# A nanobody against a bacterial DUF3052 family protein

The starting design is a 117-residue nanobody that sits against a helix, a strand and neighbouring loops of a bacterial DUF3052 family protein.

Target sequence: MVTKRLSPDTPSTRPLLDKLGVKPGSKVAIVNLEDPAFIKLLRERTADIVVGKPRSKCDLVFIGADSSADLRKLDEVKRWIEPNGAIWIVRPKGGRGTLRETDLFAAGLAAGLVDNKIASFSETHGAMRFVYRLRDRPK

Starting nanobody: QWQLVESGGGLVQAGGSLRLSCTASGFIYDIDIAGWYRQTAGNEREWVAFINSESRTKYADSVKGRFTISRDNAKNTVYLQMNSLKPEDTAVYYCAANLIGELTSSWGQGTPVTVSS

Structure prediction before any mutation:
Amino acid sequence: MVTKRLSPDTPSTRPLLDKLGVKPGSKVAIVNLEDPAFIKLLRERTADIVVGKPRSKCDLVFIGADSSADLRKLDEVKRWIEPNGAIWIVRPKGGRGTLRETDLFAAGLAAGLVDNKIASFSETHGAMRFVYRLRDRPK
Amino acid sequence: QWQLVESGGGLVQAGGSLRLSCTASGFIYDIDIAGWYRQTAGNEREWVAFINSESRTKYADSVKGRFTISRDNAKNTVYLQMNSLKPEDTAVYYCAANLIGELTSSWGQGTPVTVSS
């Protein structure tokens, strides 16, 4: 290894927060997601963190989802983001839970949102990003 | 019960300086991390500065070189030193902090800053 960091064979080596789009000062809400390590990581970049319903629109919302009932939260939570904001659904990888990727796609469509990014959230969880279509953004 | 209390706002001429303070009062826990935000009427809050538990700092581009965030852990207080103030710095300034042991950020009530030309 000459002058370089380790070059892993795995997916992206970018910091998780960069992959998730968390910028300094981002307003972040966390719903139904118990992950102390993630909260600690967020605290390296922003002081504007709400666990639960925010009082004003957010840049990002993270929703933990283990079931279809959790996915229905998208209908309410989409109103919590800025028009150019995003919602990340964080769910167990592969067959570890009851949700499949097709369930997430369907839930996003039903809420009037589109998925535009996937990231590995942790060893056990994946994340899928949902946004408003430009024509559907609230005014 | 505890709360964040901002102070130090006021009216100042362009080119002047102010020091804002944010103190966690009535507290069981110390401030872990903090940030300053500002807001003008009809707009969303704009991030200004951030300080973590190890006193590492970050600043919005609009204030770099003019503003300095710092902390005094013995007083459970965070400061924003604002130098070379401009009329566009006029806003209500809010402190946000996460306490050790708390998950959701707490906010102060805001301290108005007016910079006259």
């Amino acid at each position: 290894m000459v002058t370089k960091r380790l070059s892993p064979d795995t997916p992206s080596t970018r910091p998780l927060l960069d992959k998730l789009g968390v910028k300094p000062g981002s307003k972040v809400a966390i719903v139904n997601l118990e992950d102390p390590a993630f909260i600690k990581l967020l605290r390296e970049r922003t002081a504007d963190i709400v666990v639960g319903k925010p009082r004003s629109k957010c840049d990002l919302v993270f929703i933990g989802a283990d079931s279809s009932a959790d996915l229905r939260k998208l209908d309410e939570v989409k109103r919590w983001i800025e028009p150019n904001g995003a919602i990340w659904i964080v769910r167990p990888k592969g067959g570890r839970g009851t949700l499949r990727e097709t369930d997430l796609f369907a839930a996003g469509l039903a809420a009037g949102l589109v998925d535009n990014k996937i990231a590995s959230f942790s060893e056990t969880h994946g994340a899928m990003r949902f946004v408003y279509r430009l024509r559907d953004r609230p005014k | 019960q505890w709360q964040l209390v901002e102070s130090g706002g006021g009216l100042v001429q362009a080119g002047g300086s102010l020091r804002l303070s944010c103190t966690a009062s009535g507290f069981i826990y110390d401030i872990d991390i903090a940030g300053w935000y500002r807001q003008t009427a009809g707009n969303e809050r704009e991030w200004v500065a951030f300080i973590n538990s190890e006193s590492r700092t970050k600043y919005a581009d609009s204030v770099k070189g003019r503003f300095t965030i710092s902390r005094d852990n013995a007083k459970n207080t965070v400061y924003l030193q604002m130098n070379s103030l401009k009329p566009e710095d006029t806003a209500v300034y809010y402190c946000a902090a996460n306490l050790i042991g708390e998950l959701t950020s707490s906010w102060g009530q805001g301290t108005p800053v007016t910079v006259s030309s």

Numbering runs sequentially along each chain, without an antibody scheme. The binder's CDR1 and CDR2 meet the target from Arg43 to Ala47, where the helix gives way to a loop. CDR3 also reaches target Arg43, then follows the strand from Ile49 to Val51, while the framework rests against target Pro24, Gly25 and Asp48. Every structure and effect here comes from computing and comparing predicted complexes, and nothing is measured. Each trial tests a mutation against the reference, meaning the best design so far.

## The target's strand and the loop leading into it

Binder Thr104 lies against target Val50 and hydrogen-bonds to the backbone of Val51. Is T104V expected to bind less well than the reference? Yes, far weaker binding is predicted, and the model finds no reliable placement for the nanobody. Valine has nearly the shape of threonine, with a methyl in place of the hydroxyl, so the missing hydrogen bond is the likely cause.

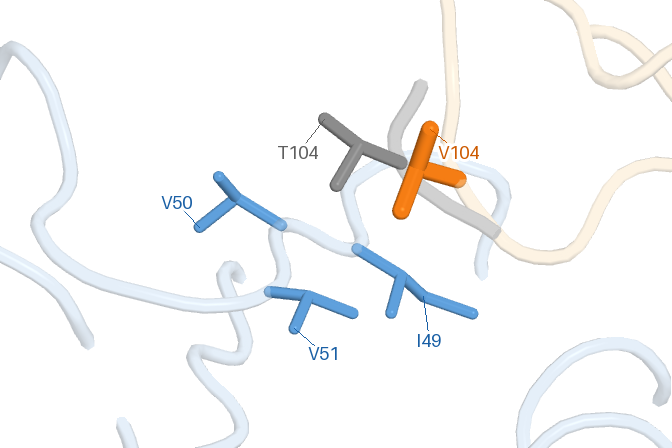
T104V is shown with the old side chain in gray, the new one in orange and target Ile49, Val50 and Val51 in blue. Here and below, any dashes link polar atoms that lie close in one sampled model; the text goes by what most predictions agree on, which may be fewer bonds.

In CDR1, Ile33 rests on target Arg43 and Ala47. Can we make I33L without worrying about binding? No, predicted binding drops steeply, leaving no trustworthy pose to inspect. Leucine matches isoleucine in volume but branches farther from the backbone, which may put bulk where there is little room.

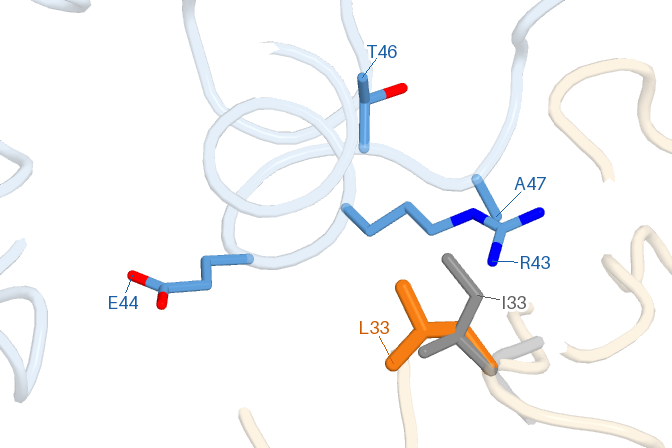
I33L is shown beside target Arg43, Glu44, Thr46 and Ala47.

Back at binder Thr104, with its contacts to target Val50 and Val51, is T104R bad news? Yes, binding is predicted to suffer badly, and the arrangement of the complex becomes uncertain. Arginine can donate hydrogen bonds, but probably too far from its own backbone to replace threonine's short link to the strand.

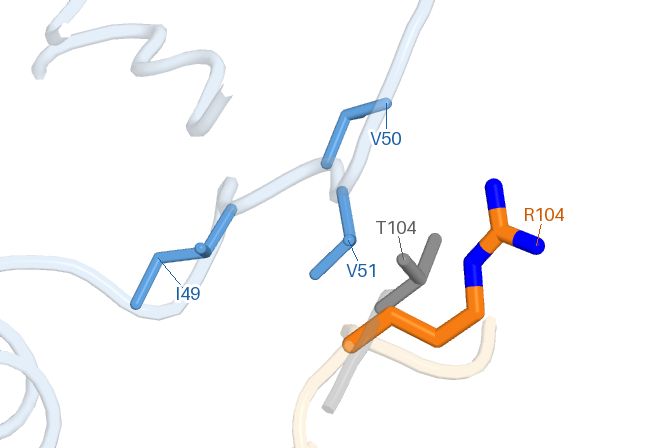
T104R is shown beside target Ile49, Val50 and Val51.

Next door, binder Ser105 hydrogen-bonds through its side chain to the backbone of target Ala47 and Ile49, and also pairs backbone to backbone with Ile49. Does S105D affect binding? It seems to: modelled binding weakens greatly, with no dependable pose. Aspartate is larger, charged and unable to donate a hydrogen bond, all plausible liabilities so close to the target's backbone.

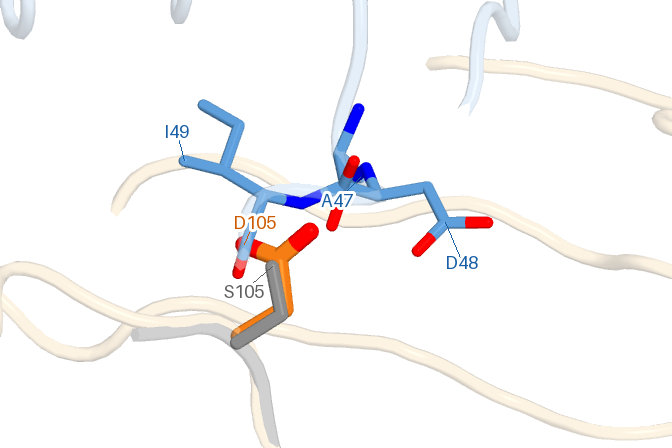
S105D is laid onto the reference pose, with target Ala47, Asp48 and Ile49.

Asn98 in CDR3 leans on target Arg43. What does N98D do to recognition of the target? Predicted recognition suffers severely, and the nanobody cannot be placed with confidence. An acid near an arginine sounds attractive, but the mutation removes the amide's hydrogen-bond donor and may bring a negative charge up to backbone carbonyls.

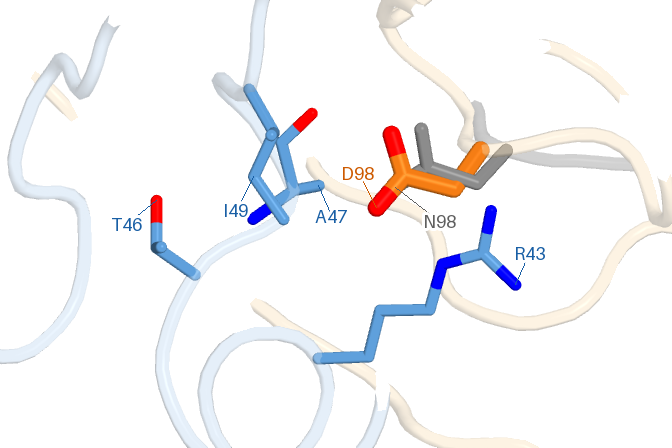
N98D is laid onto the reference pose, with target Arg43, Thr46, Ala47 and Ile49.

How is binding affected by T104M, which replaces the binder threonine touching target Val50 and Val51? Very negatively, in the prediction, and no convincing complex emerges. Valine, arginine and methionine differ widely in size and charge, yet all lack the hydroxyl, which suggests that this is the group the strand needs.

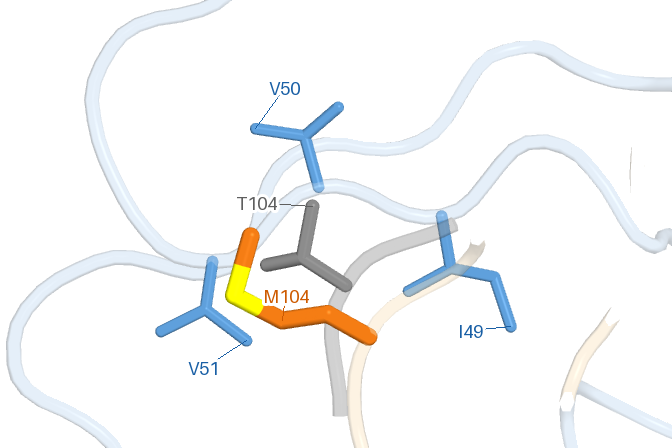
T104M is shown beside target Ile49, Val50 and Val51.

## Around the end of the target's helix

Phe50 in CDR2 spreads its ring across target Glu44, Arg45, Thr46 and Ala47. Should we expect F50P to bind less well than the reference? Yes, much weaker binding is expected, and the pose is unresolved. Proline cannot cover the same surface, and it may also distort the binder strand that carries it.

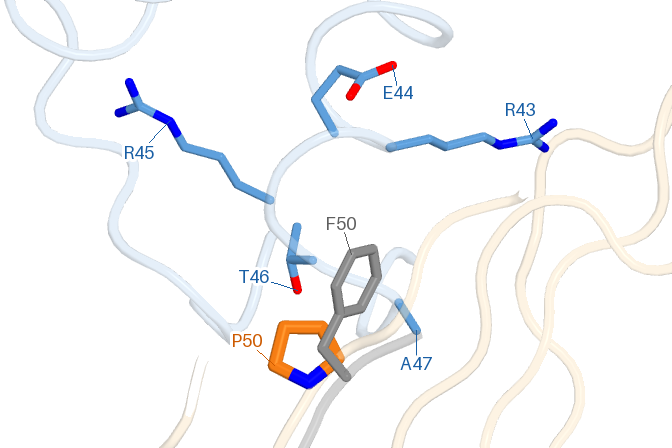
F50P is shown with the target stretch from Arg43 to Ala47.

Glu102 in CDR3 hydrogen-bonds to target Arg43 through its own backbone. Could we order E102L without fear of losing binding? Yes, binding is predicted to improve, and this variant becomes the reference. Leu102 keeps the same backbone bond, so the contacts do not explain the gain. They do suggest that this link to the arginine needs no acidic side chain.

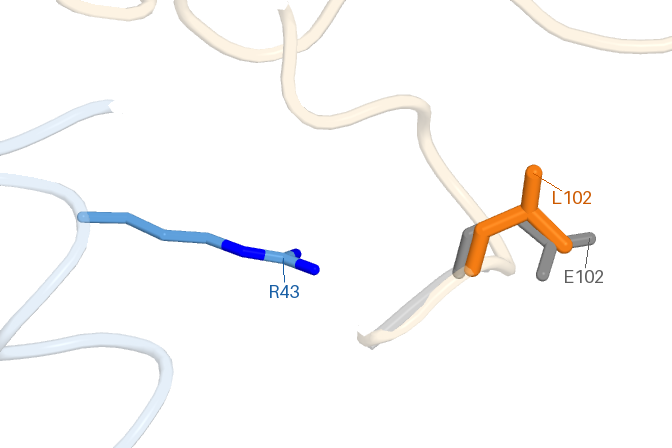
E102L is shown beside target Arg43.

Gly35 in CDR1 only grazes target Ala47. Does G35F spell trouble? Yes, computed binding falls sharply, with no credible docking of the two proteins. A light contact need not mean a cavity waiting to be filled, and a phenyl ring probably crowds the target's loop or the binder's own side chains.

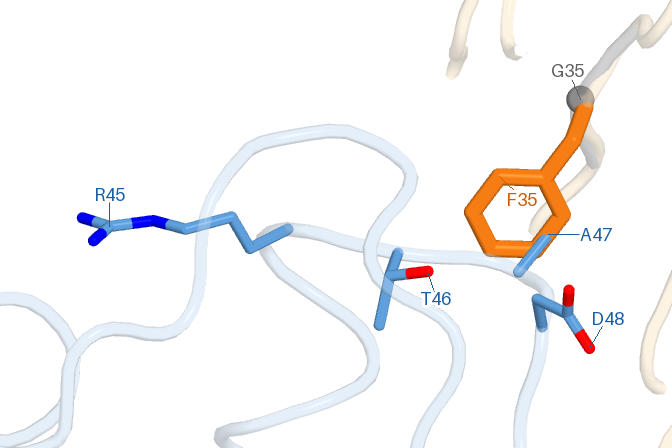
G35F is laid onto the reference pose, with target Arg45, Thr46, Ala47 and Asp48.

Return to binder Ile33, against target Arg43 and Ala47. Does I33W change how the nanobody binds? Apparently so: predicted binding is far weaker, and the model cannot settle on a placement. As with leucine, the likely difficulty is bulk reaching out toward the target, and tryptophan brings much more of it.

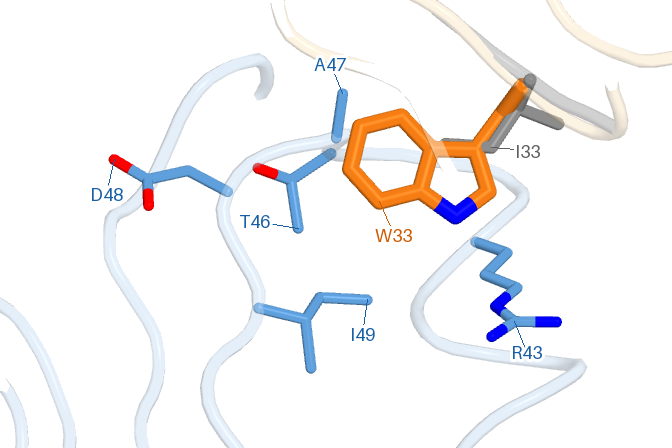
I33W is laid onto the reference pose, with target Arg43 and Thr46 through Ile49.

How does recognition respond to I33A, which trims that same isoleucine on target Arg43 and Ala47 to a methyl group? Predicted recognition improves greatly, and I33A joins E102L in the reference. Ala33 still touches target Arg43 but no longer Ala47, and binder Tyr37 stops packing against target Gly25 and Asp48. Lost contacts alone hardly explain a gain. Taken with leucine and tryptophan, however, the result suggests a cramped site where a small residue lets the rest of the interface seat better.

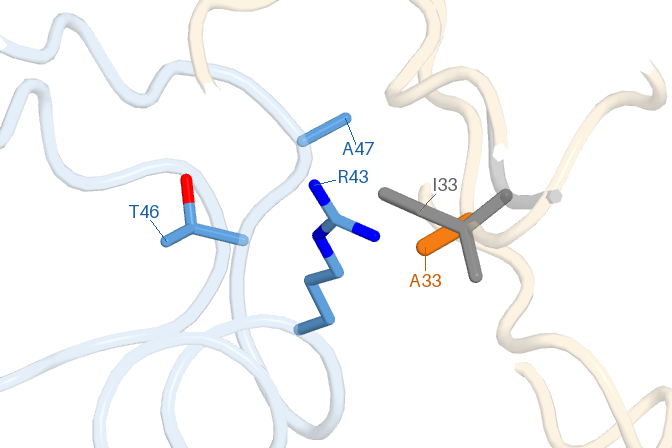
I33A is shown beside target Arg43, Thr46 and Ala47.

Binder Ala34 makes only glancing contact with target Ala47. How is binding affected by A34F? Hardly at all, the model predicts, so Ala34 stays. Phe34 still just brushes Ala47, perhaps because its side chain points away from the interface.

Elsewhere, binder Tyr37 regains contact with target Asp48 but loses its hydrogen bond to Gly25, and binder Ala33 leaves target Arg43. Target Glu44 gains a bond to the backbone of binder Ser53, loses a salt bridge with binder Arg56 and ends up near the like charge of binder Asp32. These shifts may roughly cancel.

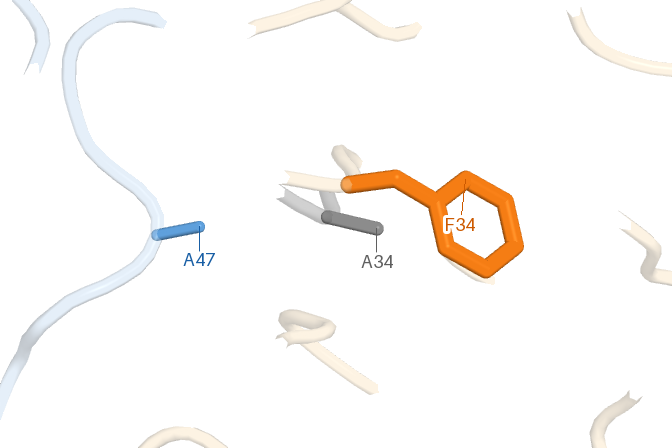
A34F is shown beside target Ala47.

Asp32 in CDR1 forms a salt bridge with target Arg43. Is weaker binding expected from D32S? No, better binding is predicted, and D32S is carried into the reference. Ser32 only skims target Arg43 and Glu44. Binder Ser53 now bonds to target Glu44 through both backbone and side chain, and binder Ala96 meets target Ala47.

In exchange, binder Ala33 loses its contact with target Arg43, binder Tyr37 its hydrogen bond to target Gly25, and binder Arg56 its salt bridge to target Glu44. Removing a negative charge near that glutamate may let it settle against CDR2, outweighing the losses.

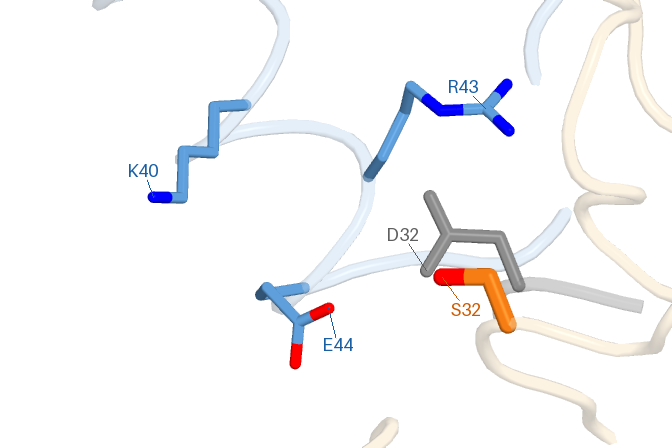
D32S is shown beside target Lys40, Arg43 and Glu44.

Asn52 in CDR2 both touches and hydrogen-bonds to target Glu44. Is N52R bad news for binding? Yes, predicted binding suffers heavily, and no reliable complex remains. The charges are complementary, but arginine is probably too long for a place where asparagine already reaches its partner.

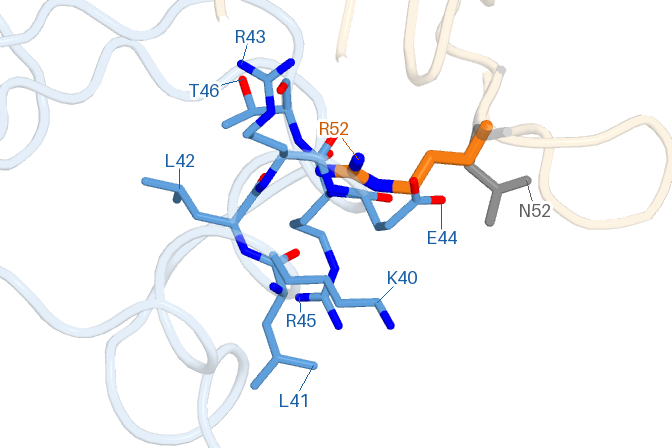
N52R is laid onto the reference pose, with the target stretch from Lys40 to Thr46.

## The target's Pro24 loop and the strand beside CDR3

Binder Lys58 lies against target Pro24. Can we make K58R without sacrificing binding? Yes, binding is expected to hold steady, and the reference keeps its lysine. Arg58 touches the same proline, suggesting that either long, basic side chain can supply this contact.

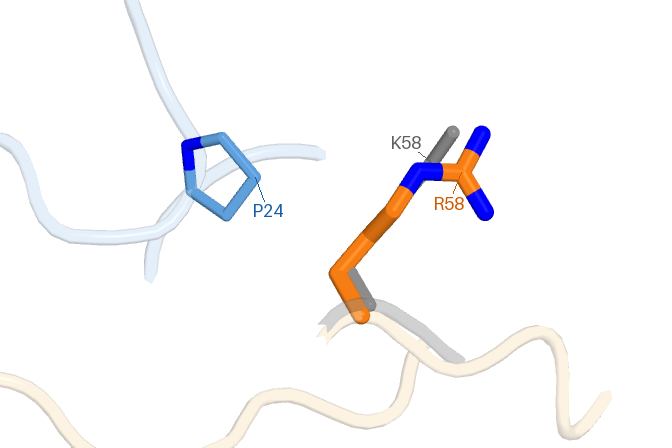
K58R is shown beside target Pro24.

In the reference, binder Ser105 nestles against target Asp48 and Ile49 while keeping its hydrogen bonds to the backbone of Ala47 and Ile49. Does S105I make a difference? It seems to: computed binding weakens drastically, and the pose is no longer dependable. Isoleucine, like aspartate, adds bulk and removes the hydroxyl, so the position probably needs a small hydrogen-bond donor.

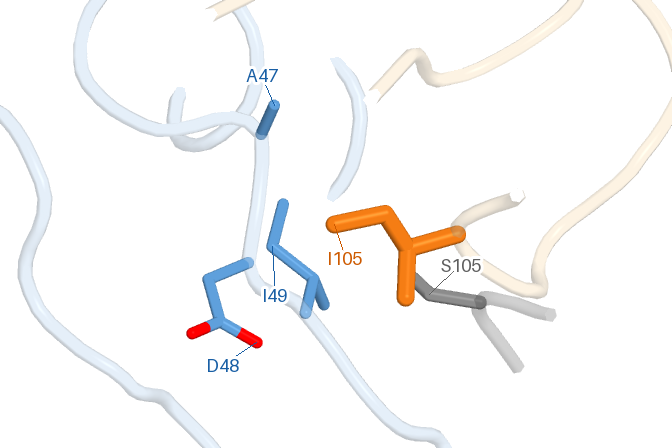
S105I is shown beside target Ala47, Asp48 and Ile49.

Binder Leu103 contacts target Val51 and bonds through its backbone to target Arg43. What does L103W mean for recognition? Predicted recognition looks essentially the same, so leucine stays. Trp103 preserves both interactions and also reaches target Ile39. There appears to be room for a large ring here, although the extra contact brings no clear benefit.

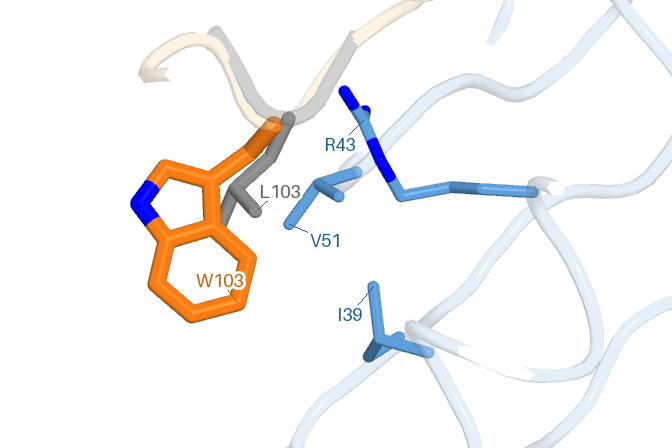
L103W is shown beside target Ile39, Arg43 and Val51.

## The interface as a whole

The best design of the series carries D32S, I33A and E102L. Its predicted binding is far better than that of the start, and its interface is modelled with confidence.

Its sequence: QWQLVESGGGLVQAGGSLRLSCTASGFIYDISAAGWYRQTAGNEREWVAFINSESRTKYADSVKGRFTISRDNAKNTVYLQMNSLKPEDTAVYYCAANLIGLLTSSWGQGTPVTVSS

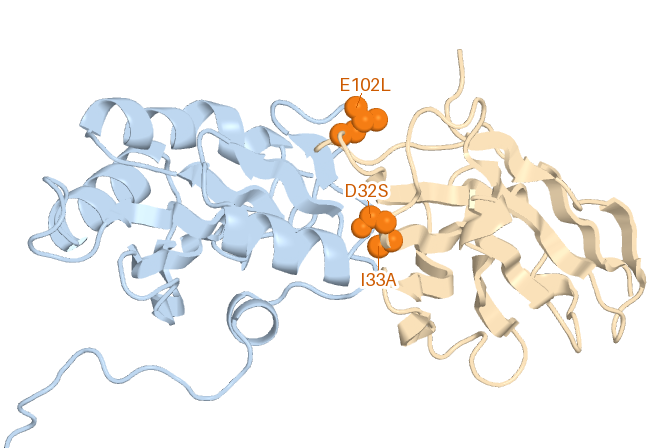
The final complex is shown with the target in pale blue, the binder in pale orange and the side chains from D32S, I33A and E102L as orange spheres.

What, then, does this target want from a binder? The predictions favor short polar side chains that bond to its backbone. In the best design, binder Thr104 does this at target Val51, binder Ser105 at target Ala47 and Ile49, and binder Asn98 at target Arg43 and Thr46. On the helix, target Arg43 is held by the backbone of binder Leu99, Leu102 and Leu103, and target Glu44 by the neutral polar groups of binder Asn52 and Ser53.

Around these bonds, the predictions favor a binder with a broad aromatic ring at 50, small residues at 33 and 35, and serine at 32 and leucine at 102 in place of acids. They tolerate phenylalanine at 34, arginine at 58 and tryptophan at 103. They argue against removing the hydroxyls at 104 and 105, crowding 33 or 35, putting proline at 50, or adding a charge at 52 or 98 simply because the target offers an opposite charge nearby.